Client: The target is an N-acetyltransferase from Micrococcaceae: MSEDASTNVSMARRDDRKHYEGLVGVEPAVTITYLERPESVDFLHTETVEKFQGQGLATKLALFALADAVNRGKRIIPHCAFVADIVSSREEYEGKVDWPGTGA

The starting nanobody, numbered sequentially like the target, is: QVKLQQSGGGLVQPGGSLRLSCAASESISNIHLKGWYRQAPGNQRELVATISRGGRTDYADSVKGRFTISRDNAKNTVYLQMNNLEPGDTAVYYCNLLARVGPGYTKQYWGQGTQVTVSS

Modelled complex:
Amino acid sequence: MSEDASTNVSMARRDDRKHYEGLVGVEPAVTITYLERPESVDFLHTETVEKFQGQGLATKLALFALADAVNRGKRIIPHCAFVADIVSSREEYEGKVDWPGTGA
Amino acid sequence: QVKLQQSGGGLVQPGGSLRLSCAASESISNIHLKGWYRQAPGNQRELVATISRGGRTDYADSVKGRFTISRDNAKNTVYLQMNNLEPGDTAVYYCNLLARVGPGYTKQYWGQGTQVTVSS
């Protein structure tokens, strides 16, 4: 967490908009689009606002979103390359990921 | 290089209708999800609607009941019928196709964007 009160990053799930979002202050900075199913969460697209790129915000939000999905008992289906790279590089997601295309 | 070509945007009055179309420049195998996103000034791109190969649809809450996504499974195309348009629907709309290209791998294709403007 930033010690500057005006630069705190907040993260939330917005199911009405089908995304997780990260804010810097009150400014939207990063989103990860998803679809929720009874047993899984499909992660579709990750986008960072240009002025906030290069600050690790997409990684922060992805870790928040993955933890949230796992805590809700969901399997992870990573369609977007960014989330796919994160889950493939971290041991805590072993056994919790259904890779797109493996059932095809 | 495959490109998605979009059409059907423009200027419309509130309450009006538009139909957006999106087609791939060449055949894409194994499309499993088709969708529309939109981006209004000052906002990030947000999901509007998706349709799976099997016909399952999902919509953002703000467009449910007014927008209908459809596709042509014989073509790599996707459509968005937009009825009862409101000024809040003003945005650049992007189509998106997801293809499975191998075990554990997907590929995304994006359209160039088309402007929809709903003005009173």

Consultant: Every structure and binding effect discussed here is computed rather than measured.

Client: The binder's R56, in CDR2, rests against target R37 despite their like charges. Is the R56K variant a stronger binder than the starting template?

Consultant: No, it is predicted to be equivalent, so the template stays. Lysine preserves both the packing and the charge, which probably explains the tie.

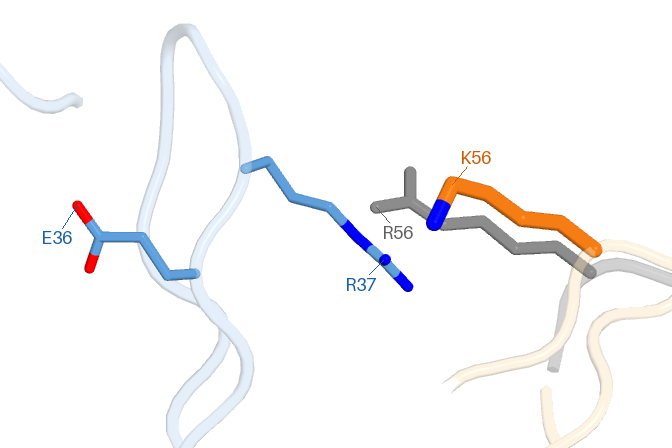
R56K near target E36 and R37, with the old side chain gray, the new one orange and target residues blue. These views use one predicted model apiece and draw its polar contacts as dashes; the discussion ignores those that don't recur across predictions.

Client: Q108, in CDR3, hydrogen-bonds to the backbone of target L44. Is Q108D deleterious to binding?

Consultant: Yes, predicted binding worsens, and no reliable pose emerges. Aspartate is shorter and lacks glutamine's hydrogen-bond donor, so it may be unable to keep that link.

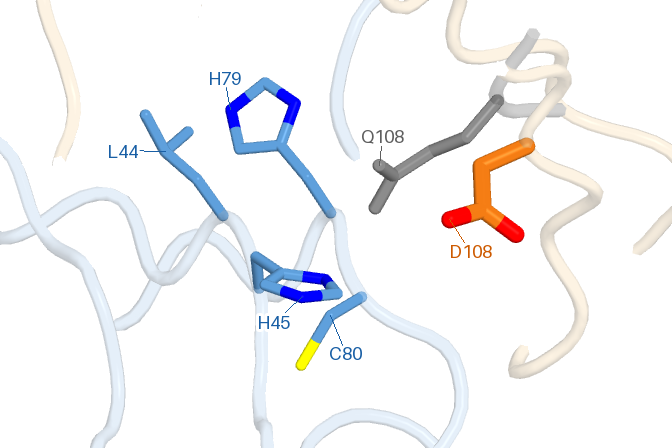
Q108D near target L44, H45 and H79.

Client: L98, also in CDR3, lies against target H79. Does L98G gain or lose affinity?

Consultant: It loses predicted affinity, and its placement is uncertain. Removing the side chain may leave a gap and loosen the loop.

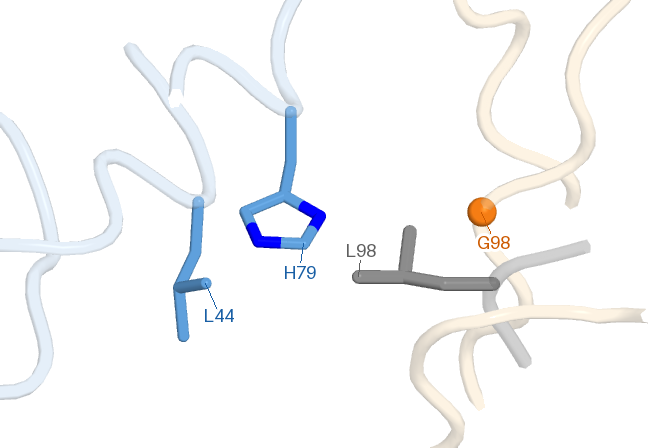
L98G near target L44 and H79.

Client: T50, in CDR2, touches target L35. T50Y: keep or toss?

Consultant: Toss; modelled binding worsens. There is no dependable pose, but the ring may be too bulky for threonine's place.

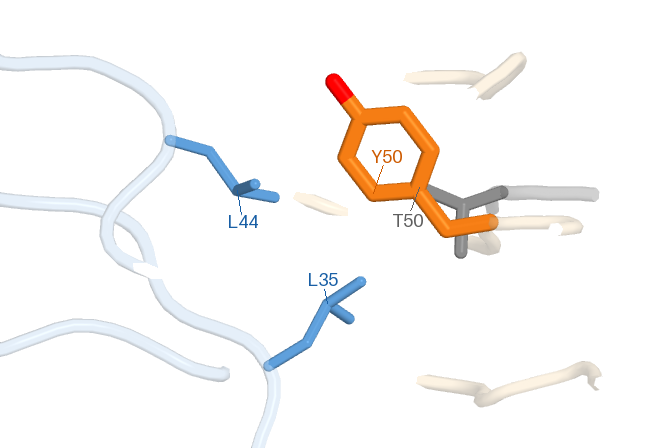
T50Y near target L35 and L44.

Client: D58, in CDR2, meets target L35 and forms a salt bridge with target R37. How does D58Y look?

Consultant: Very poor; predicted binding deteriorates sharply, with no convincing pose. Tyrosine cannot form the salt bridge, and losing that charge is a likely cause.

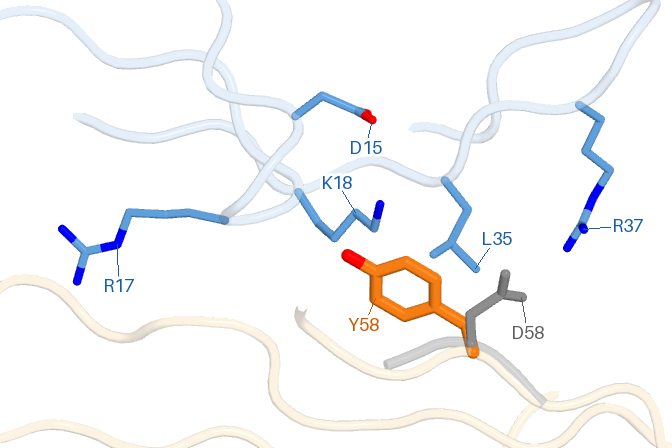
D58Y laid onto the earlier pose, near target K18, L35 and R37.

Client: R56 contacts target R37, while G104 in CDR3 grazes target W99. Is R56I with G104D stronger than the template?

Consultant: No, it is predicted to be far weaker, and the complex is unresolved. Although isoleucine removes a like-charge pairing, the combination suffers, and I cannot assign that to either mutation.

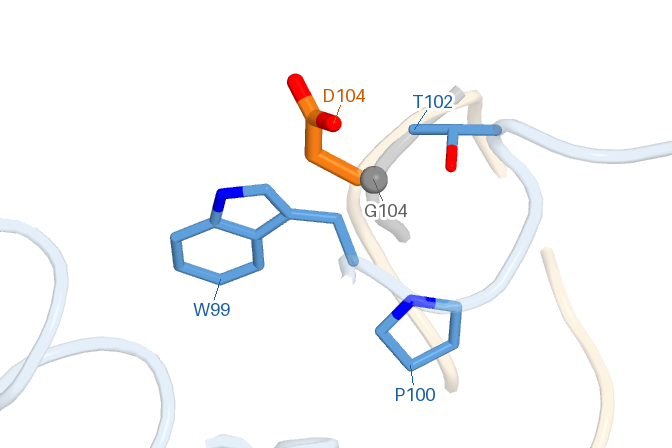
G104D laid onto the earlier pose, near target W99, P100 and T102.

Client: The binder's G102, in CDR3, has no lasting target contact. Is G102Y deleterious?

Consultant: Yes, in the prediction. Tyrosine finds no partner either, and binder T106 loses its packing against target P100. Replacing the flexible glycine may alter the loop's shape.

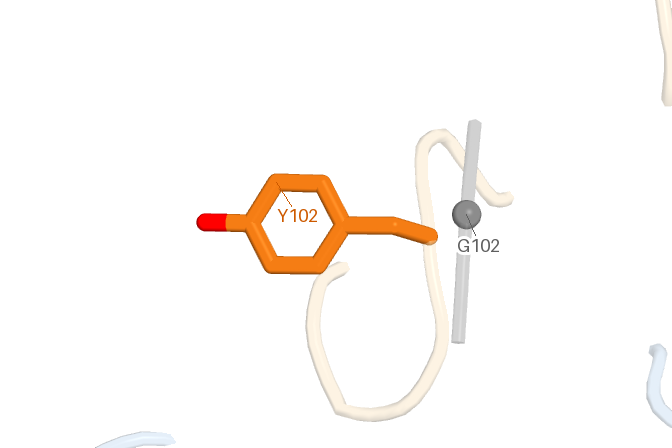
G102Y, with the old binder laid onto the new pose and no target residue close enough to draw.

Client: Y59, in CDR2, only brushes target K18. Does Y59F gain or lose affinity?

Consultant: It gains predicted affinity and becomes the template. Phenylalanine lacks the hydroxyl but brushes K18 just as lightly, so contacts do not explain the gain.

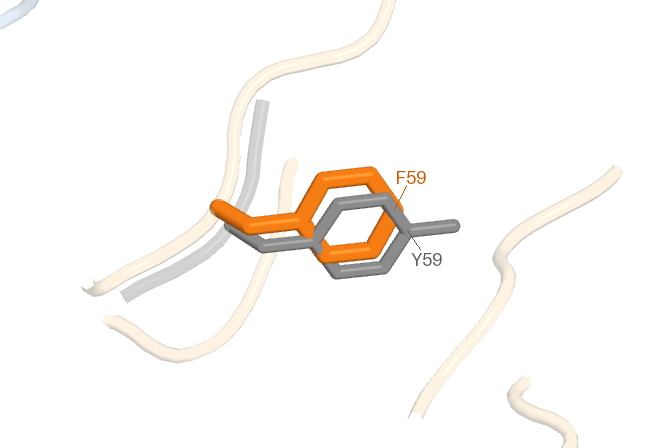
Y59F, with no target residue close enough to draw.

Client: L33, in CDR1, sits against target L44. L33S: keep or toss?

Consultant: Toss; computed binding worsens greatly, and no trustworthy pose remains. Small, polar serine probably cannot cover that hydrophobic spot.

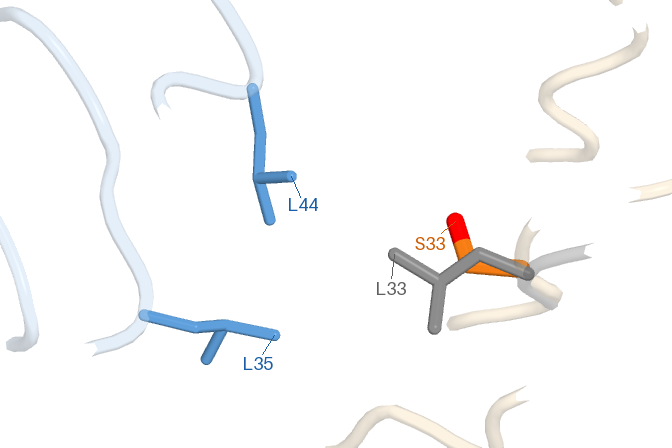
L33S laid onto the earlier pose, near target L35 and L44.

Client: Back to L98, against target H79. How does L98D look?

Consultant: Very poor; predicted binding falls steeply, without a settled pose. Burying a negative charge near target L44 and H79 may be costly.

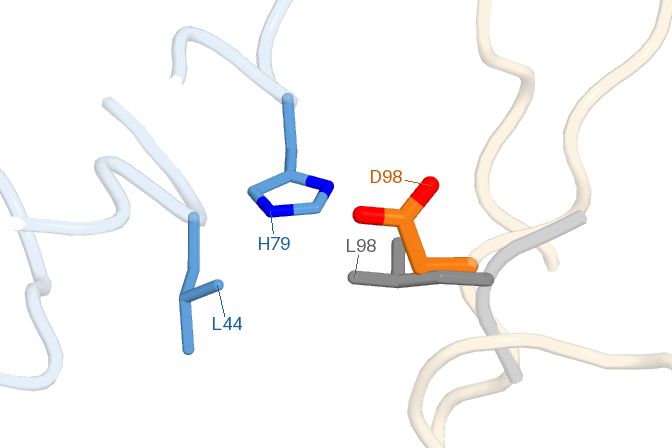
L98D laid onto the earlier pose, near target L44 and H79.

Client: F59 skims target K18, and G104 skims target A84, W99 and P100. Is F59W with G104D stronger than the template?

Consultant: No, it is modelled as weaker. W59 still hardly meets K18, D104 packs against W99, binder R100 gains a hydrogen bond to target P100's backbone, and binder K64 no longer sits close to K18. These seemingly helpful changes leave the loss unexplained.

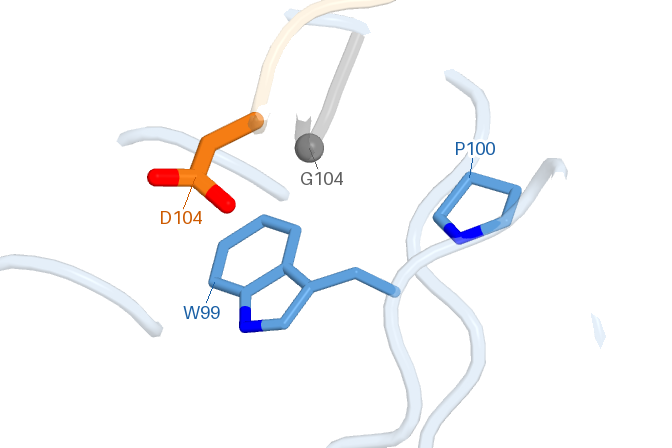
G104D near target W99 and P100.

Client: K107, in CDR3, makes no persistent target contact. Is K107G deleterious?

Consultant: No, it is predicted to be advantageous, and joins Y59F in the template. Glycine makes no steady contact, and binder T106 even loses its hydrogen bond to target H79's backbone. Greater loop freedom or the removed charge might help, but the contacts give no explanation.

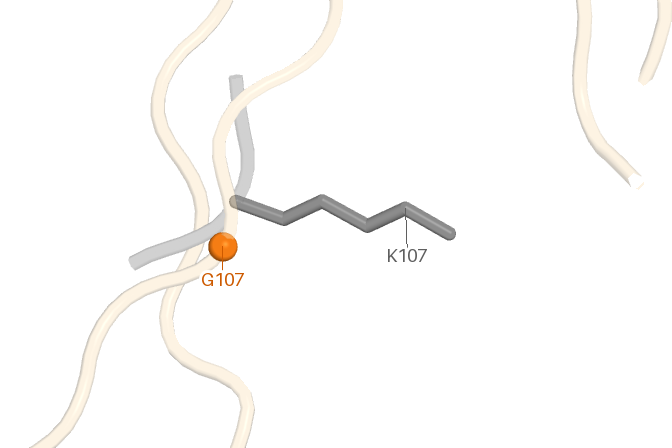
K107G, with no target residue close enough to draw.

Client: D58 contacts target L35 and R37, while the binder's R100, in CDR3, started out against target G101. Does D58Q with R100Y gain or lose affinity?

Consultant: It loses a great deal of predicted affinity, and has no reliable pose. Neutral glutamine cannot make the salt bridge to R37, which echoes D58Y, though R100Y may contribute.

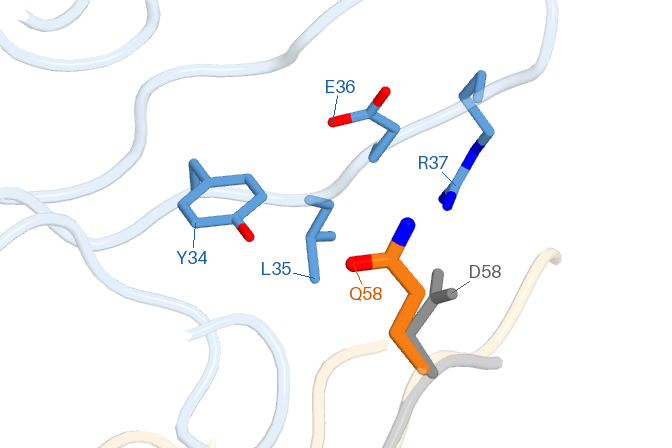
D58Q laid onto the earlier pose, near target L35, E36 and R37.

Client: In CDR1, L33 touches target L44, while K34 has no regular partner. L33Y with K34R: keep or toss?

Consultant: Keep; predicted binding improves, and both enter the template. Y33 packs against target L35, D42, L44 and H79 and hydrogen-bonds to R37 and D42, whereas R34 has no steady contact. Binder Q44, R45 and Q108 gain packing with target P28, E47 and H45 respectively, while T50 leaves L35. Tyrosine's ring and hydroxyl plausibly suit this hydrophobic patch with polar edges, but neither mutation appears alone.

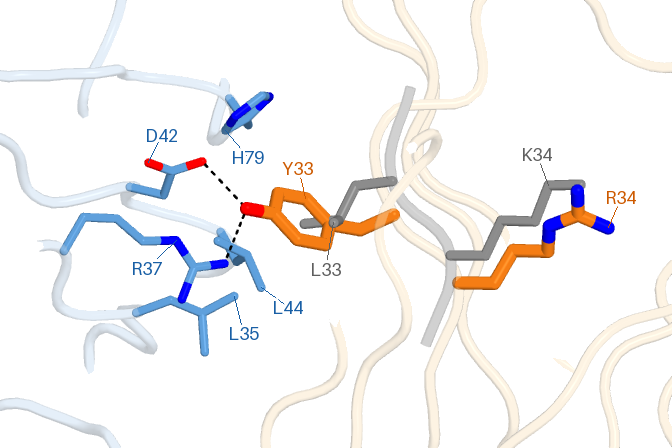
L33Y and K34R, with target L35, R37, D42, L44 and H79.

Client: Neither S52, in CDR2, nor G104 holds a steady target contact now. How does S52A with G104P look?

Consultant: Unremarkable, with predicted binding about unchanged, so the template stands. A52 finds no partner, P104 packs against target W99, and binder Q108 loses its packing with target H45. The gain and loss may cancel.

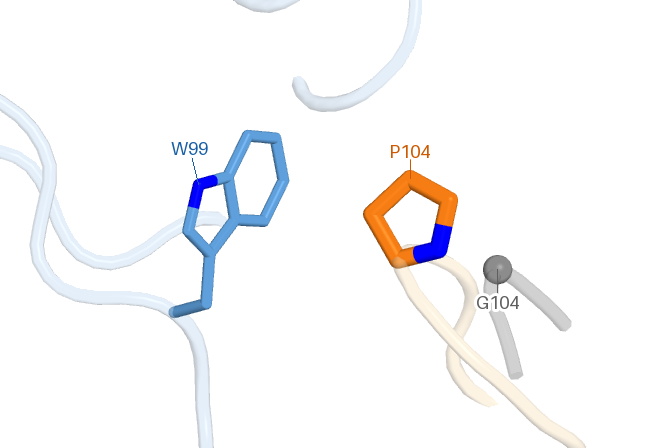
G104P near target W99.

Client: L98 now rests against target L44. Is L98Y stronger than the template?

Consultant: No, it is predicted to be much weaker. Y98 packs against L44 and hydrogen-bonds to its backbone, but binder R45 and Q108 lose their packing with target E47 and H45. The larger ring may push neighbouring contacts apart.

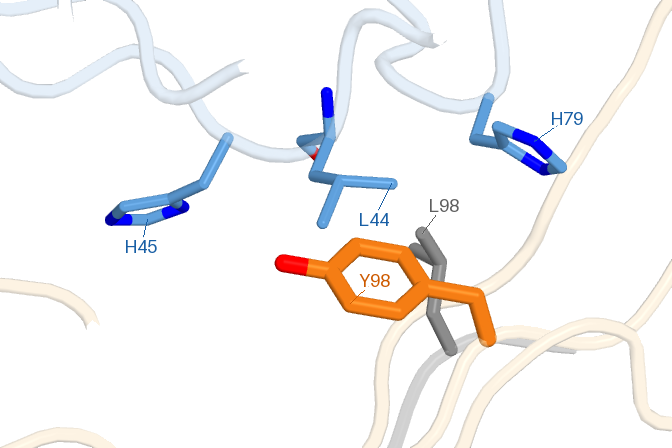
L98Y near target L44, H45 and H79.

Client: T106, in CDR3, lies against target H79. Is T106V deleterious?

Consultant: No, it is neutral in the prediction, and is not carried forward. Similarly shaped valine keeps that contact, suggesting the hydroxyl is dispensable. Binder R53 gains a hydrogen bond to target T102's backbone, while binder Q44 leaves target P28.

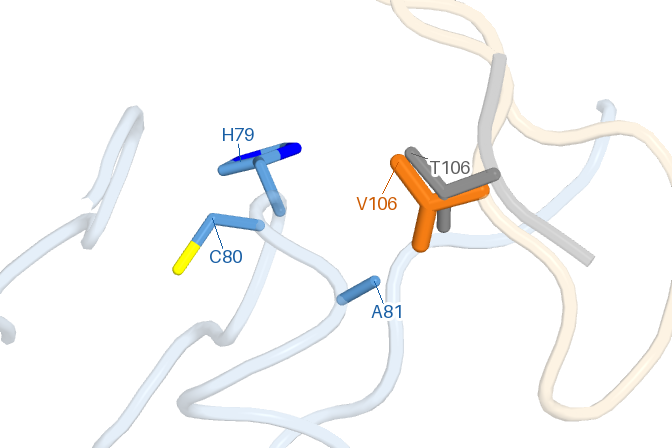
T106V near target H79, C80 and A81.

Client: Take L98 again, against target L44. Does L98N gain or lose affinity?

Consultant: Neither; predicted affinity is conserved, and leucine stays. Asparagine trades the packing for a hydrogen bond to L44's backbone. With glycine, aspartate and tyrosine all faring worse, albeit on differing templates, the position seems to want a medium-sized, uncharged side chain.

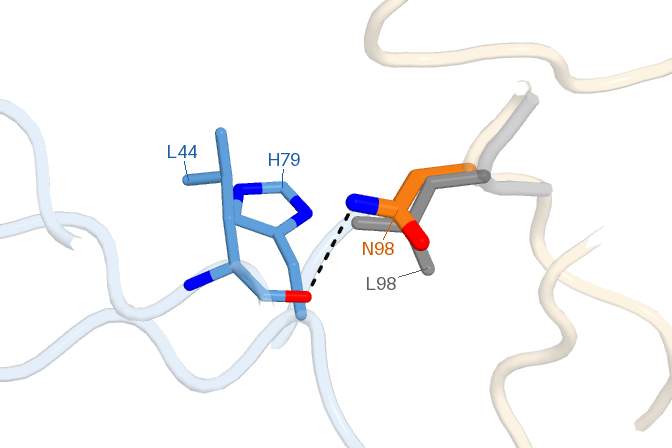
L98N near target L44 and H79.

Client: D58 still contacts target L35 and R37, and binder R100 hydrogen-bonds to target P100's backbone. D58G with R100W: keep or toss?

Consultant: Toss; predicted binding worsens severely, with no credible pose. Losing the salt bridge again offers a likely reason, though tryptophan's share cannot be separated.

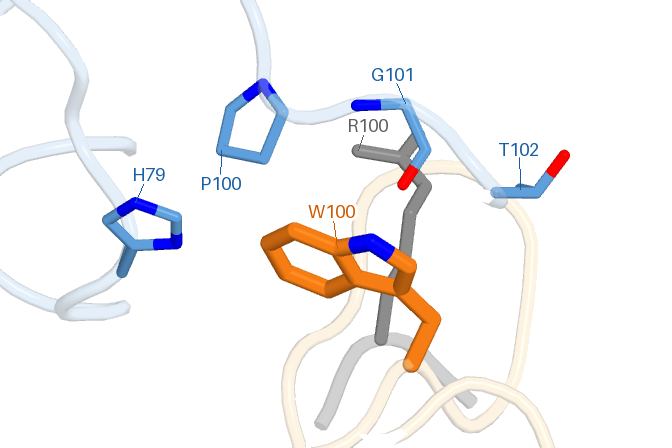
R100W laid onto the earlier pose, near target H79, P100, G101 and T102.

Client: Which design is best overall?

Consultant: The one carrying L33Y, K34R, Y59F and K107G. It is predicted to bind far better than the start, with a confidently modelled interface: QVKLQQSGGGLVQPGGSLRLSCAASESISNIHYRGWYRQAPGNQRELVATISRGGRTDFADSVKGRFTISRDNAKNTVYLQMNNLEPGDTAVYYCNLLARVGPGYTGQYWGQGTQVTVSS

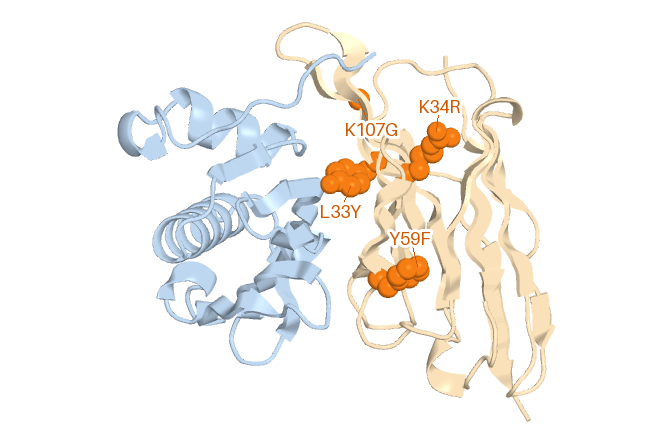
The final complex, with the target pale blue, the binder pale orange and the side chains that differ from the start as orange spheres.

Client: What does this target want from a binder?

Consultant: The predictions favor a tyrosine at binder position 33, alongside R34, to cover target L35, L44 and H79 and hydrogen-bond to R37 and D42. They favor aspartate at 58 opposite target R37, a medium-sized neutral residue at 98, and glutamine at 108 beside target H45. Phenylalanine at 59 and glycine at 107 are preferred for unclear reasons, while lysine at 56 and valine at 106 are tolerated.

The framework also carries much of the modelled interface, though no design varies these residues. Binder Y37 and W110 pack against target H45, L47 against K18 and T33, and Q44 against P28, V30 and V49. Binder R45, E46 and D61 form salt bridges with target E47, R17 and K18 respectively.

The predictions argue against removing the charge at binder position 58, shrinking 33 to serine, placing aspartate at 98 or 108, glycine at 98, or tyrosine at 50, 98 or 102. An added contact is not enough on its own: Y98 makes a new hydrogen bond, yet its predicted binding is far worse.